# Tuning a nanobody against a Methanotrichaceae plasmid stabilization protein

The surface this nanobody covers is mostly helical, with a neighbouring strand and loop near the target's N-terminus. It mixes hydrophobic side chains with charged ones.

Target sequence: MGTRFEILINKSPQKTLNKLKDKDEKVAKIISDHIIKLEDDPYTPRSGTDIDHIKGSKPPGYRLRIGAQIRVEYNINSFNQTVTITRIHLTKRRKSDYKK

Starting nanobody: QVQLVESGGGLVQAGDSLRLSCAASGRTDSIRTMGWFRQAPGKERERVASIHVALRFPDYADSVKGRFTISRDNAKRTLYLQMNTLKPEDTAVYYCAAFLRGGGDYWGQGTQVTVSS

Here is the predicted structure of the unmutated complex.
Amino acid sequence: MGTRFEILINKSPQKTLNKLKDKDEKVAKIISDHIIKLEDDPYTPRSGTDIDHIKGSKPPGYRLRIGAQIRVEYNINSFNQTVTITRIHLTKRRKSDYKK
Amino acid sequence: QVQLVESGGGLVQAGDSLRLSCAASGRTDSIRTMGWFRQAPGKERERVASIHVALRFPDYADSVKGRFTISRDNAKRTLYLQMNTLKPEDTAVYYCAAFLRGGGDYWGQGTQVTVSS
């Protein structure tokens, strides 16, 4: 089975994912499953998610929104076809997050 | 290509622990997933545990969850399976497998684990 993009993960989000594996395995699995899907298509959001550009980031980055609270930030290098995970965090819920 | 060599199998009693090792060599930098599979006589091969290499995220079959732990030493290119609270139904030949990003898979020769009551 071939994939289009190689996943790379920076040290900080790796630590976040490791902590989540211990604290909340269900959330860690949701995050991991969605990151793995970026191997196939890091541009198009899947059902229950959204993808937007991170304002002001250098280099330009992307944010995968998974439900109301989960955010995965990443860069795409289309030349060598890599997706680098730069941040994983849970945000506080807002009313606008619930409307979609 | 990739070569995988398992070790650590043996004969133990129910309740004992064993640690399996799988040494990987060759062109290992394209490995996407590694895992442990097992096959008892007359049964289909089944996945025991796997780990996504980049995310270091493990996944377990229900029958071993909480008893077995998969881990990988990236520097030594070695995959481990810590098997605790072994039961007679864990008796099988255990295989190490590696799955490449571009497709394709490699398997070890297997190591026998026998758990007596």

All structures and binding changes here come from computation, with nothing measured at the bench. Numbering is sequential along each chain and follows no antibody scheme. Each variant is built on the working design, the best so far, and compared with it. All mutations are in the binder.

## 1. L55F

Problem: Would L55F strengthen the predicted grip on the target?

Solution: No, it weakens it sharply. In CDR2, L55 nestles against the target's L17, S32, I35 and I36, while its backbone hydrogen-bonds to Q14. With phenylalanine, no reliable pose emerges. This largely hydrophobic site probably needs leucine's size and shape.

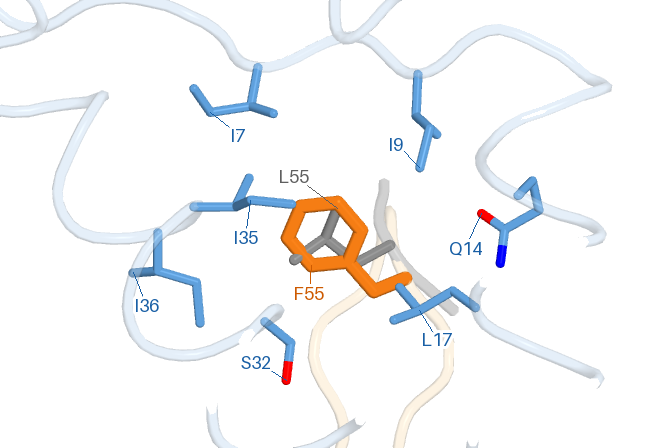
L55F near target L17, I35 and I36, with the old side chain gray, the new one orange and target residues blue. Each close-up shows one of several predicted models, with close polar atoms joined by dashes; the description keeps to bonds found in a majority of the models.

## 2. R32E/F57V/R101W

Problem: Does R32E/F57V/R101W improve modelled binding?

Solution: No, it declines steeply. R32 in CDR1 and R101 in CDR3 form salt bridges with the target's E39 and E6, and F57 in CDR2 lies against its K21, A28, K29 and S32. The variant removes both bridging charges and the ring, and cannot be placed with confidence. No single mutation can be blamed.

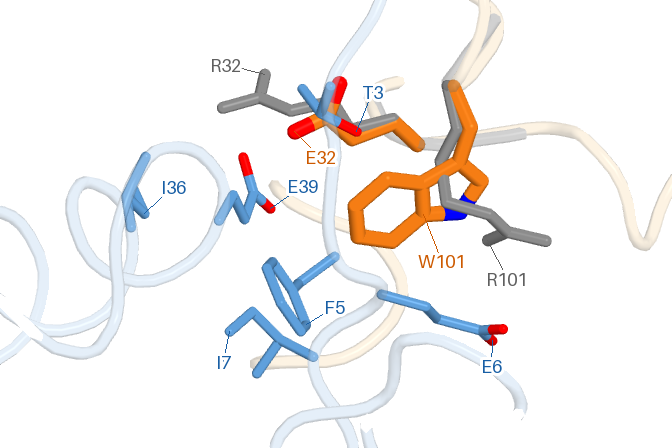
R32E and R101W, laid onto the working design's pose, near target E6 and E39.

## 3. D59Y/R101L/G103V

Problem: Up, down or flat: where does D59Y/R101L/G103V send predicted binding?

Solution: Far down. D59 in CDR2 only grazes the target's K29, as G103 in CDR3 does its M1 and G2. R101 does more, pairing with target E6 and making a backbone hydrogen bond to T3. Leucine cannot supply that charge, a plausible but unisolated reason why the pose becomes uncertain.

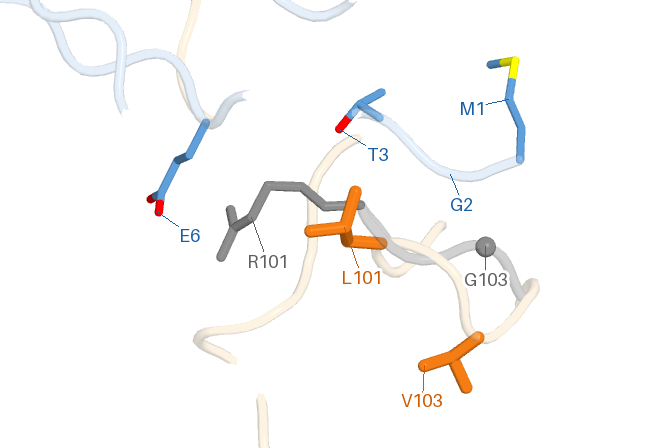
R101L and G103V, overlaid on the working design's pose, near target M1, G2, T3 and E6.

## 4. F57W

Problem: Is F57W expected to be a poorer binder than the working design?

Solution: Yes, much poorer. F57 rests on the target's helical K21, A28, K29 and S32, where lysine's hydrocarbon stem can support a ring. Tryptophan is also aromatic, yet gives no dependable pose, suggesting a site particular about shape.

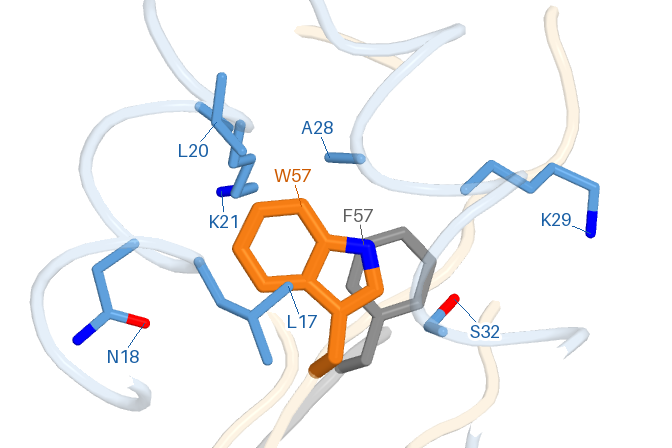
F57W beside target K21, A28, K29 and S32.

## 5. R32L

Problem: If the working design acquires R32L, which way would computed binding move?

Solution: Downward, by a wide margin. R32 both touches the target's E39 and forms a salt bridge with it. Leucine offers a hydrophobic surface but no charge, and the complex is left unresolved. The ion pair likely matters.

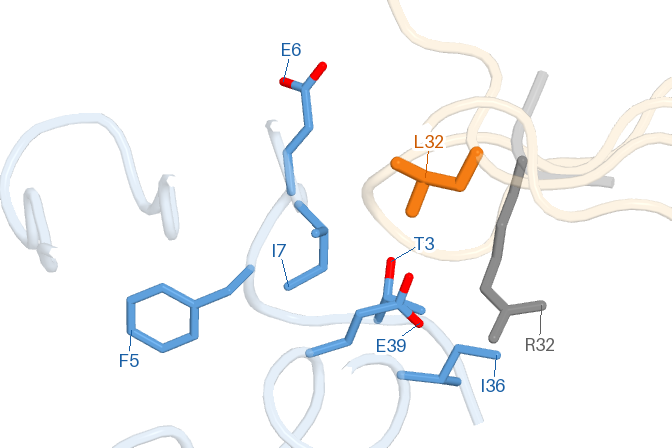
R32L near target I36 and E39.

## 6. F57Y/L100T/G103N

Problem: Would ordering F57Y/L100T/G103N give a better predicted binder?

Solution: No, a far worse one. L100 and G103 in CDR3 merely brush the target's N-terminus, whereas F57 sits firmly against its helical face. Tyrosine's added hydroxyl may fit badly there, but the CDR3 mutations could also explain the lack of a convincing pose.

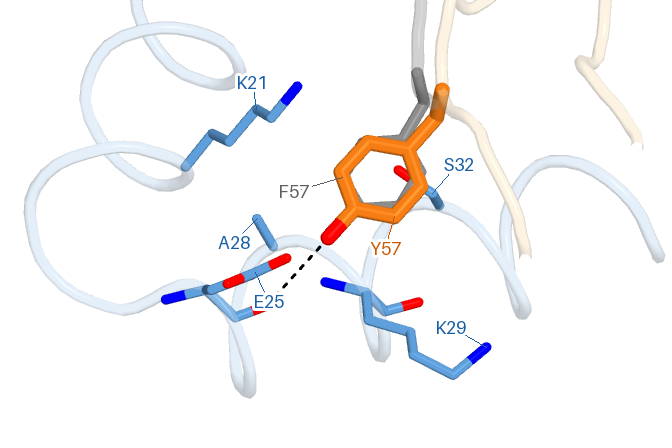
F57Y near target K21, E25, A28, K29 and S32.

## 7. A54G/D59I/R101F

Problem: Would A54G/D59I/R101F tighten the modelled grip?

Solution: No, it loosens it greatly. A54 in CDR2 lightly touches the target's I7, I9 and Q14, and D59 skims its K29. Glycine may make the loop floppier, and phenylalanine cannot replace R101's salt bridge to target E6. No trustworthy pose remains, and the effects cannot be separated.

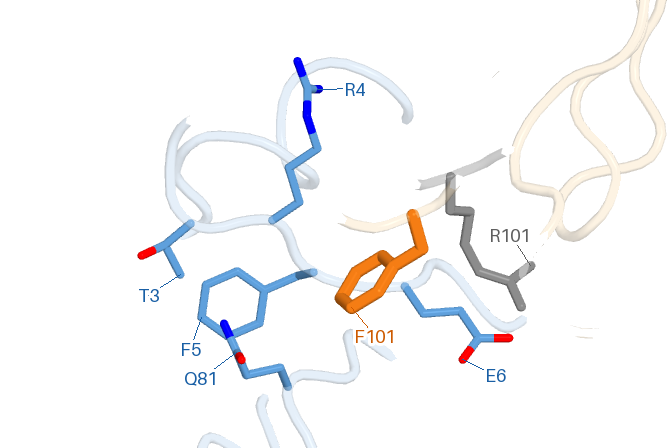
R101F near target T3, R4, F5 and E6.

## 8. H52V/L55V/P58Q

Problem: Has predicted binding improved in the H52V/L55V/P58Q version?

Solution: No, it has dropped heavily. Within CDR2, H52 leans on the target's I36 and hydrogen-bonds to its E39, L55 occupies the hydrophobic site, and P58 just reaches target K21. The mutations remove a polar side chain, shorten the leucine and lift proline's backbone restraint. Any of these could unsettle the pose.

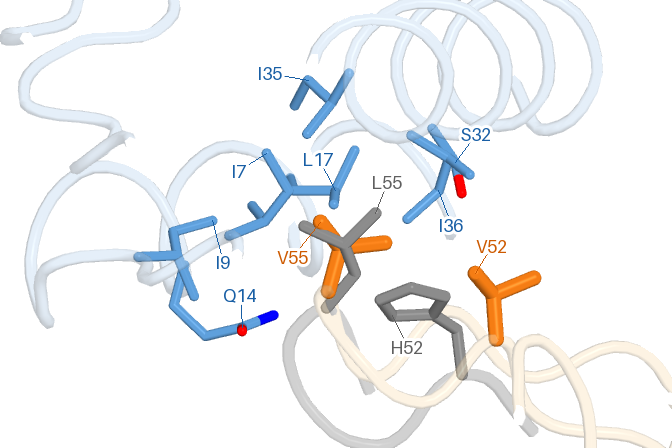
H52V and L55V near target I7, L17, I35 and I36.

## 9. R32Y/H52N/R101Y

Problem: Is computed binding up, down or flat with R32Y/H52N/R101Y?

Solution: Sharply down. R32 and H52 both engage the target's E39, and R101 engages its E6. All the replacements can donate hydrogen bonds, but none is positively charged, and no credible complex appears. Neutral donors seem insufficient, at least in this combination.

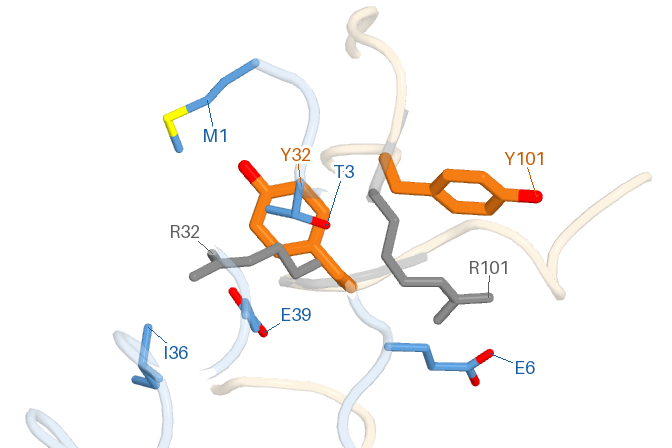
R32Y and R101Y, superimposed on the working design's pose, near target E6, I36 and E39.

## 10. F57L

Problem: Does F57L make a poorer binder in the prediction?

Solution: Yes, far poorer. Leucine stays hydrophobic but gives up the flat ring lying against the target's K21, A28, K29 and S32, and the placement turns unreliable. Since tryptophan also fares badly, phenylalanine's particular fit probably counts for more than hydrophobicity or bulk.

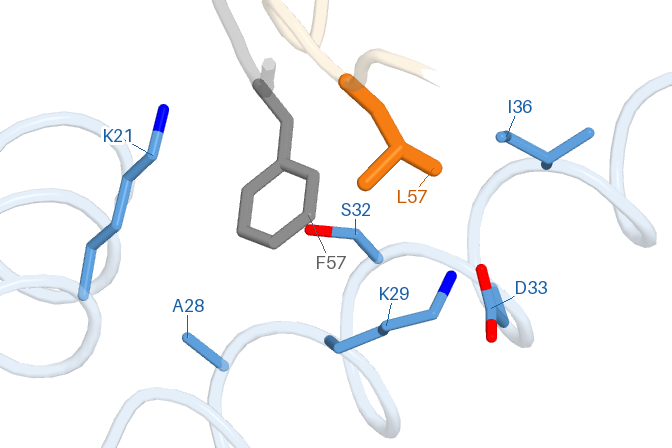
F57L beside target K21, A28, K29 and S32.

## 11. T33V

Problem: Given T33V, in which direction would predicted binding move?

Solution: Upward, and T33V joins the working design. This CDR1 position makes no lasting target contact as either threonine or valine, so direct contacts do not explain the gain. Swapping a hydroxyl for a methyl may help seat the loop, including the binder's neighbouring R32.

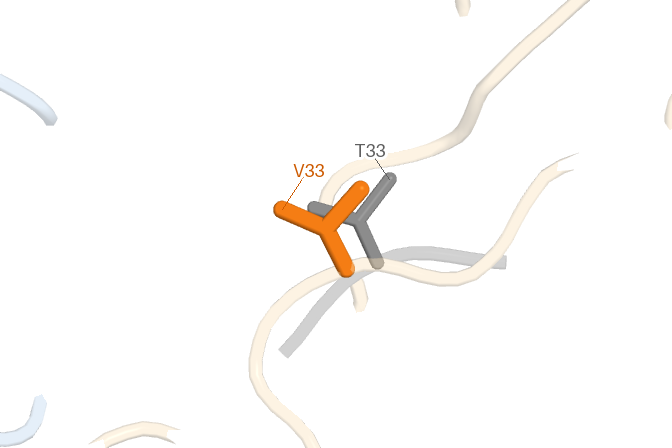
T33V, with no target residue close enough to be drawn.

## 12. R32A/L55K/F57W

Problem: Would R32A/L55K/F57W be expected to bind better than the working design?

Solution: No, much worse. R32 now lies against the target's like-charged R4 while still pairing with its E39, and L55 has an added backbone hydrogen bond to target K21. Alanine removes the possible repulsion but also the salt bridge, lysine brings charge into a hydrophobic site, and tryptophan repeats an unfavourable swap. The modelling settles on no clear pose.

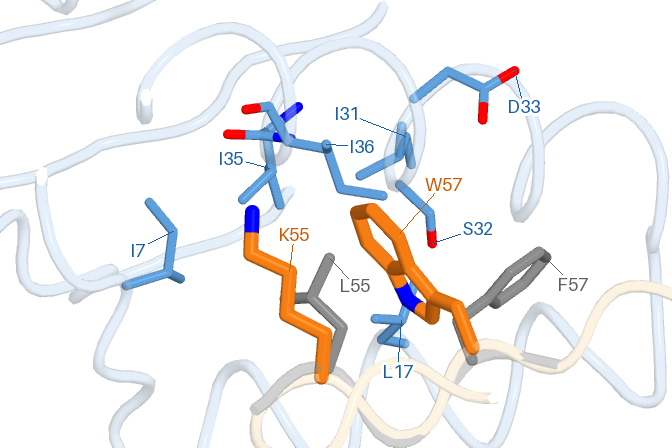
L55K and F57W, laid onto the working design's pose, near target L17, S32, I35 and I36.

## 13. R56E

Problem: Would R56E strengthen the computed hold on the target?

Solution: Yes, it strengthens it, and R56E is carried forward alongside T33V. This CDR2 position hydrogen-bonds to the target's K21 through its backbone both before and after. The binder's F57 gains contact with target L17, while L55 loses its backbone bond to K21. A negative side chain may suit the nearby lysine better, though no new salt bridge appears.

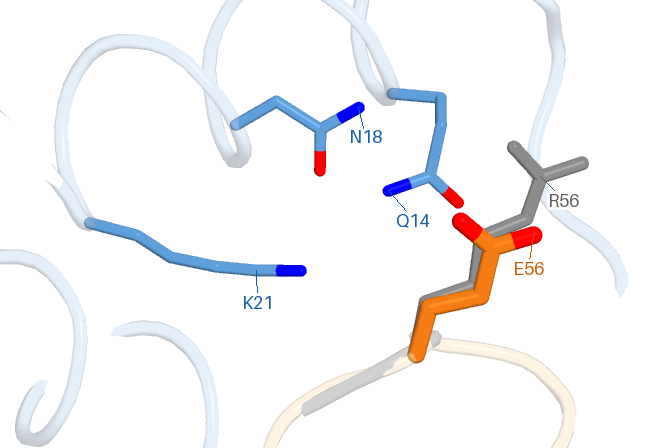
R56E near target Q14, N18 and K21.

## 14. R32Y

Problem: Does the R32Y version show improved binding in the model?

Solution: No, a large decline. R32 touches the target's R4 and bridges to its E39. Tyrosine would relieve the like-charge pairing, yet yields no dependable pose. As with leucine, losing the salt bridge is the likely cost.

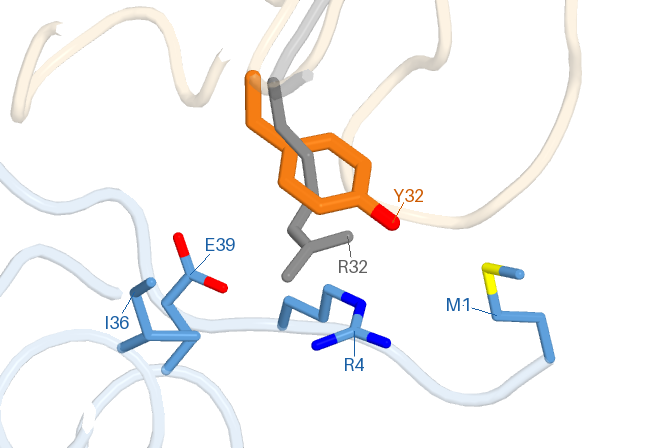
R32Y near target R4, I36 and E39.

## 15. L55F

Problem: With T33V/R56E in place, does L55F take predicted binding up, down or nowhere?

Solution: Far down again. L55 still sits among the target's L17, S32, I35 and I36, and phenylalanine again leaves the placement uncertain. The retained mutations apparently make the site no more welcoming to a ring.

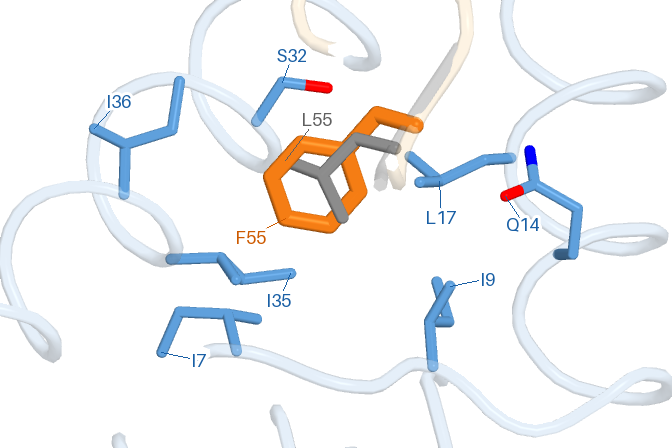
L55F near target L17, S32, I35 and I36.

## 16. A54Q/L55F/R101V

Problem: Is A54Q/L55F/R101V a poorer modelled binder than the working design?

Solution: Yes, by a long way. A54 now rests against the target's I7, where glutamine may be too large, and valine cannot keep R101's salt bridge to target E6. No reliable complex emerges, but L55F alone does that too, so little is learned about its companions.

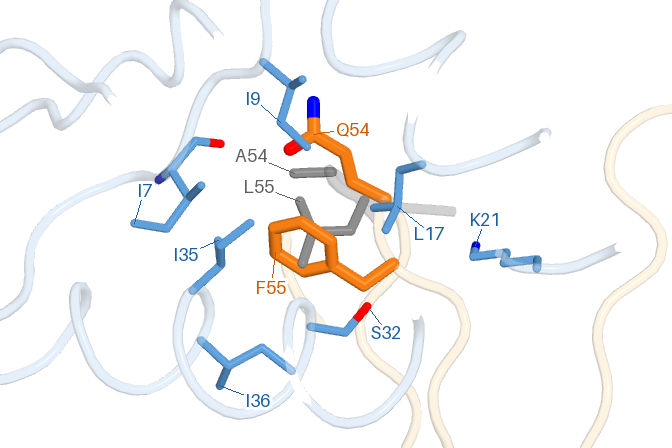
A54Q and L55F near target I7, I9, L17 and I35.

## 17. H52F/L55Y/R101N

Problem: Where would predicted binding head with H52F/L55Y/R101N?

Solution: Steeply downward. Phenylalanine cannot make H52's hydrogen bond to target E39, tyrosine puts a ring in L55's hydrophobic site, and asparagine lacks R101's charge for target E6. Each could contribute to the absence of a convincing pose.

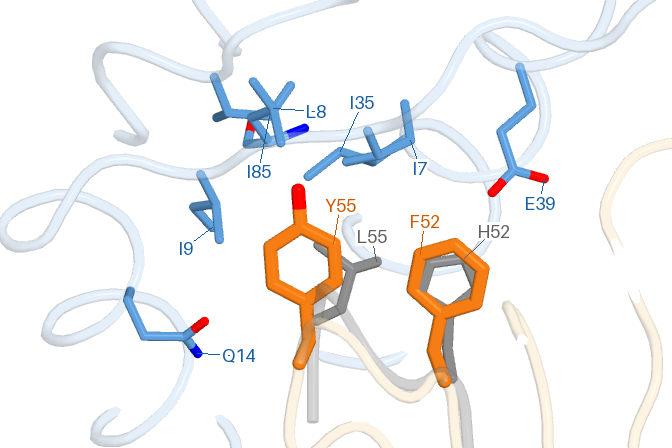
H52F and L55Y, overlaid on the working design's pose, near target I7, I9, I35 and E39.

## 18. D29S/F99D/G102S

Problem: Would ordering D29S/F99D/G102S give a better binder, as predicted?

Solution: Yes, a better one, and all three mutations are kept. Positions 29 in CDR1 and 99 in CDR3 have no persistent target contact before or after, while the new S102 in CDR3 grazes the target's T3. The binder's H52 gains contact with target I7, and R101 gains a backbone-to-backbone hydrogen bond with target R4. The loops may sit more favourably, but no one mutation can take the credit.

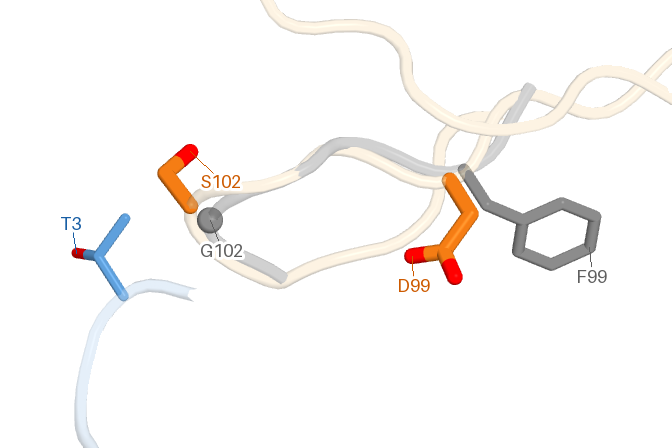
F99D and G102S, with target T3.

## The resulting design

The best design overall carries D29S/T33V/R56E/F99D/G102S. It is predicted to bind far better than the start, with moderate confidence in its modelled interface.

Final sequence: QVQLVESGGGLVQAGDSLRLSCAASGRTSSIRVMGWFRQAPGKERERVASIHVALEFPDYADSVKGRFTISRDNAKRTLYLQMNTLKPEDTAVYYCAADLRSGGDYWGQGTQVTVSS

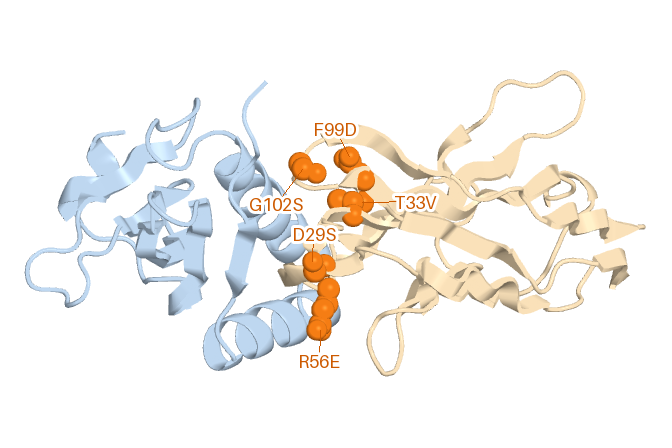
The whole final complex, with the target pale blue, the binder pale orange and side chains that differ from the start as orange spheres.

## What this target wants

The predictions favor leucine at binder position 55, against the target's L17, S32, I35 and I36, and phenylalanine at 57, against its L17, K21, A28, K29 and S32. Binder position 32 does best with arginine, pairing with target E39. Single mutations support all three preferences.

The predictions also favor keeping H52 for target I7, I36 and E39, and R101 for target R4 and E6, although these change only in combinations. Around them, the binder's small A54 meets target I7, while its D59 and framework K65 form salt bridges with target K29 and E25.

The changes to avoid are resizing the side chains at binder positions 55 and 57 and removing the positive charges that face the target's glutamates. The predicted gains come instead from glutamate at 56, where the contact runs through the backbone, and from loop positions that touch the target little or not at all.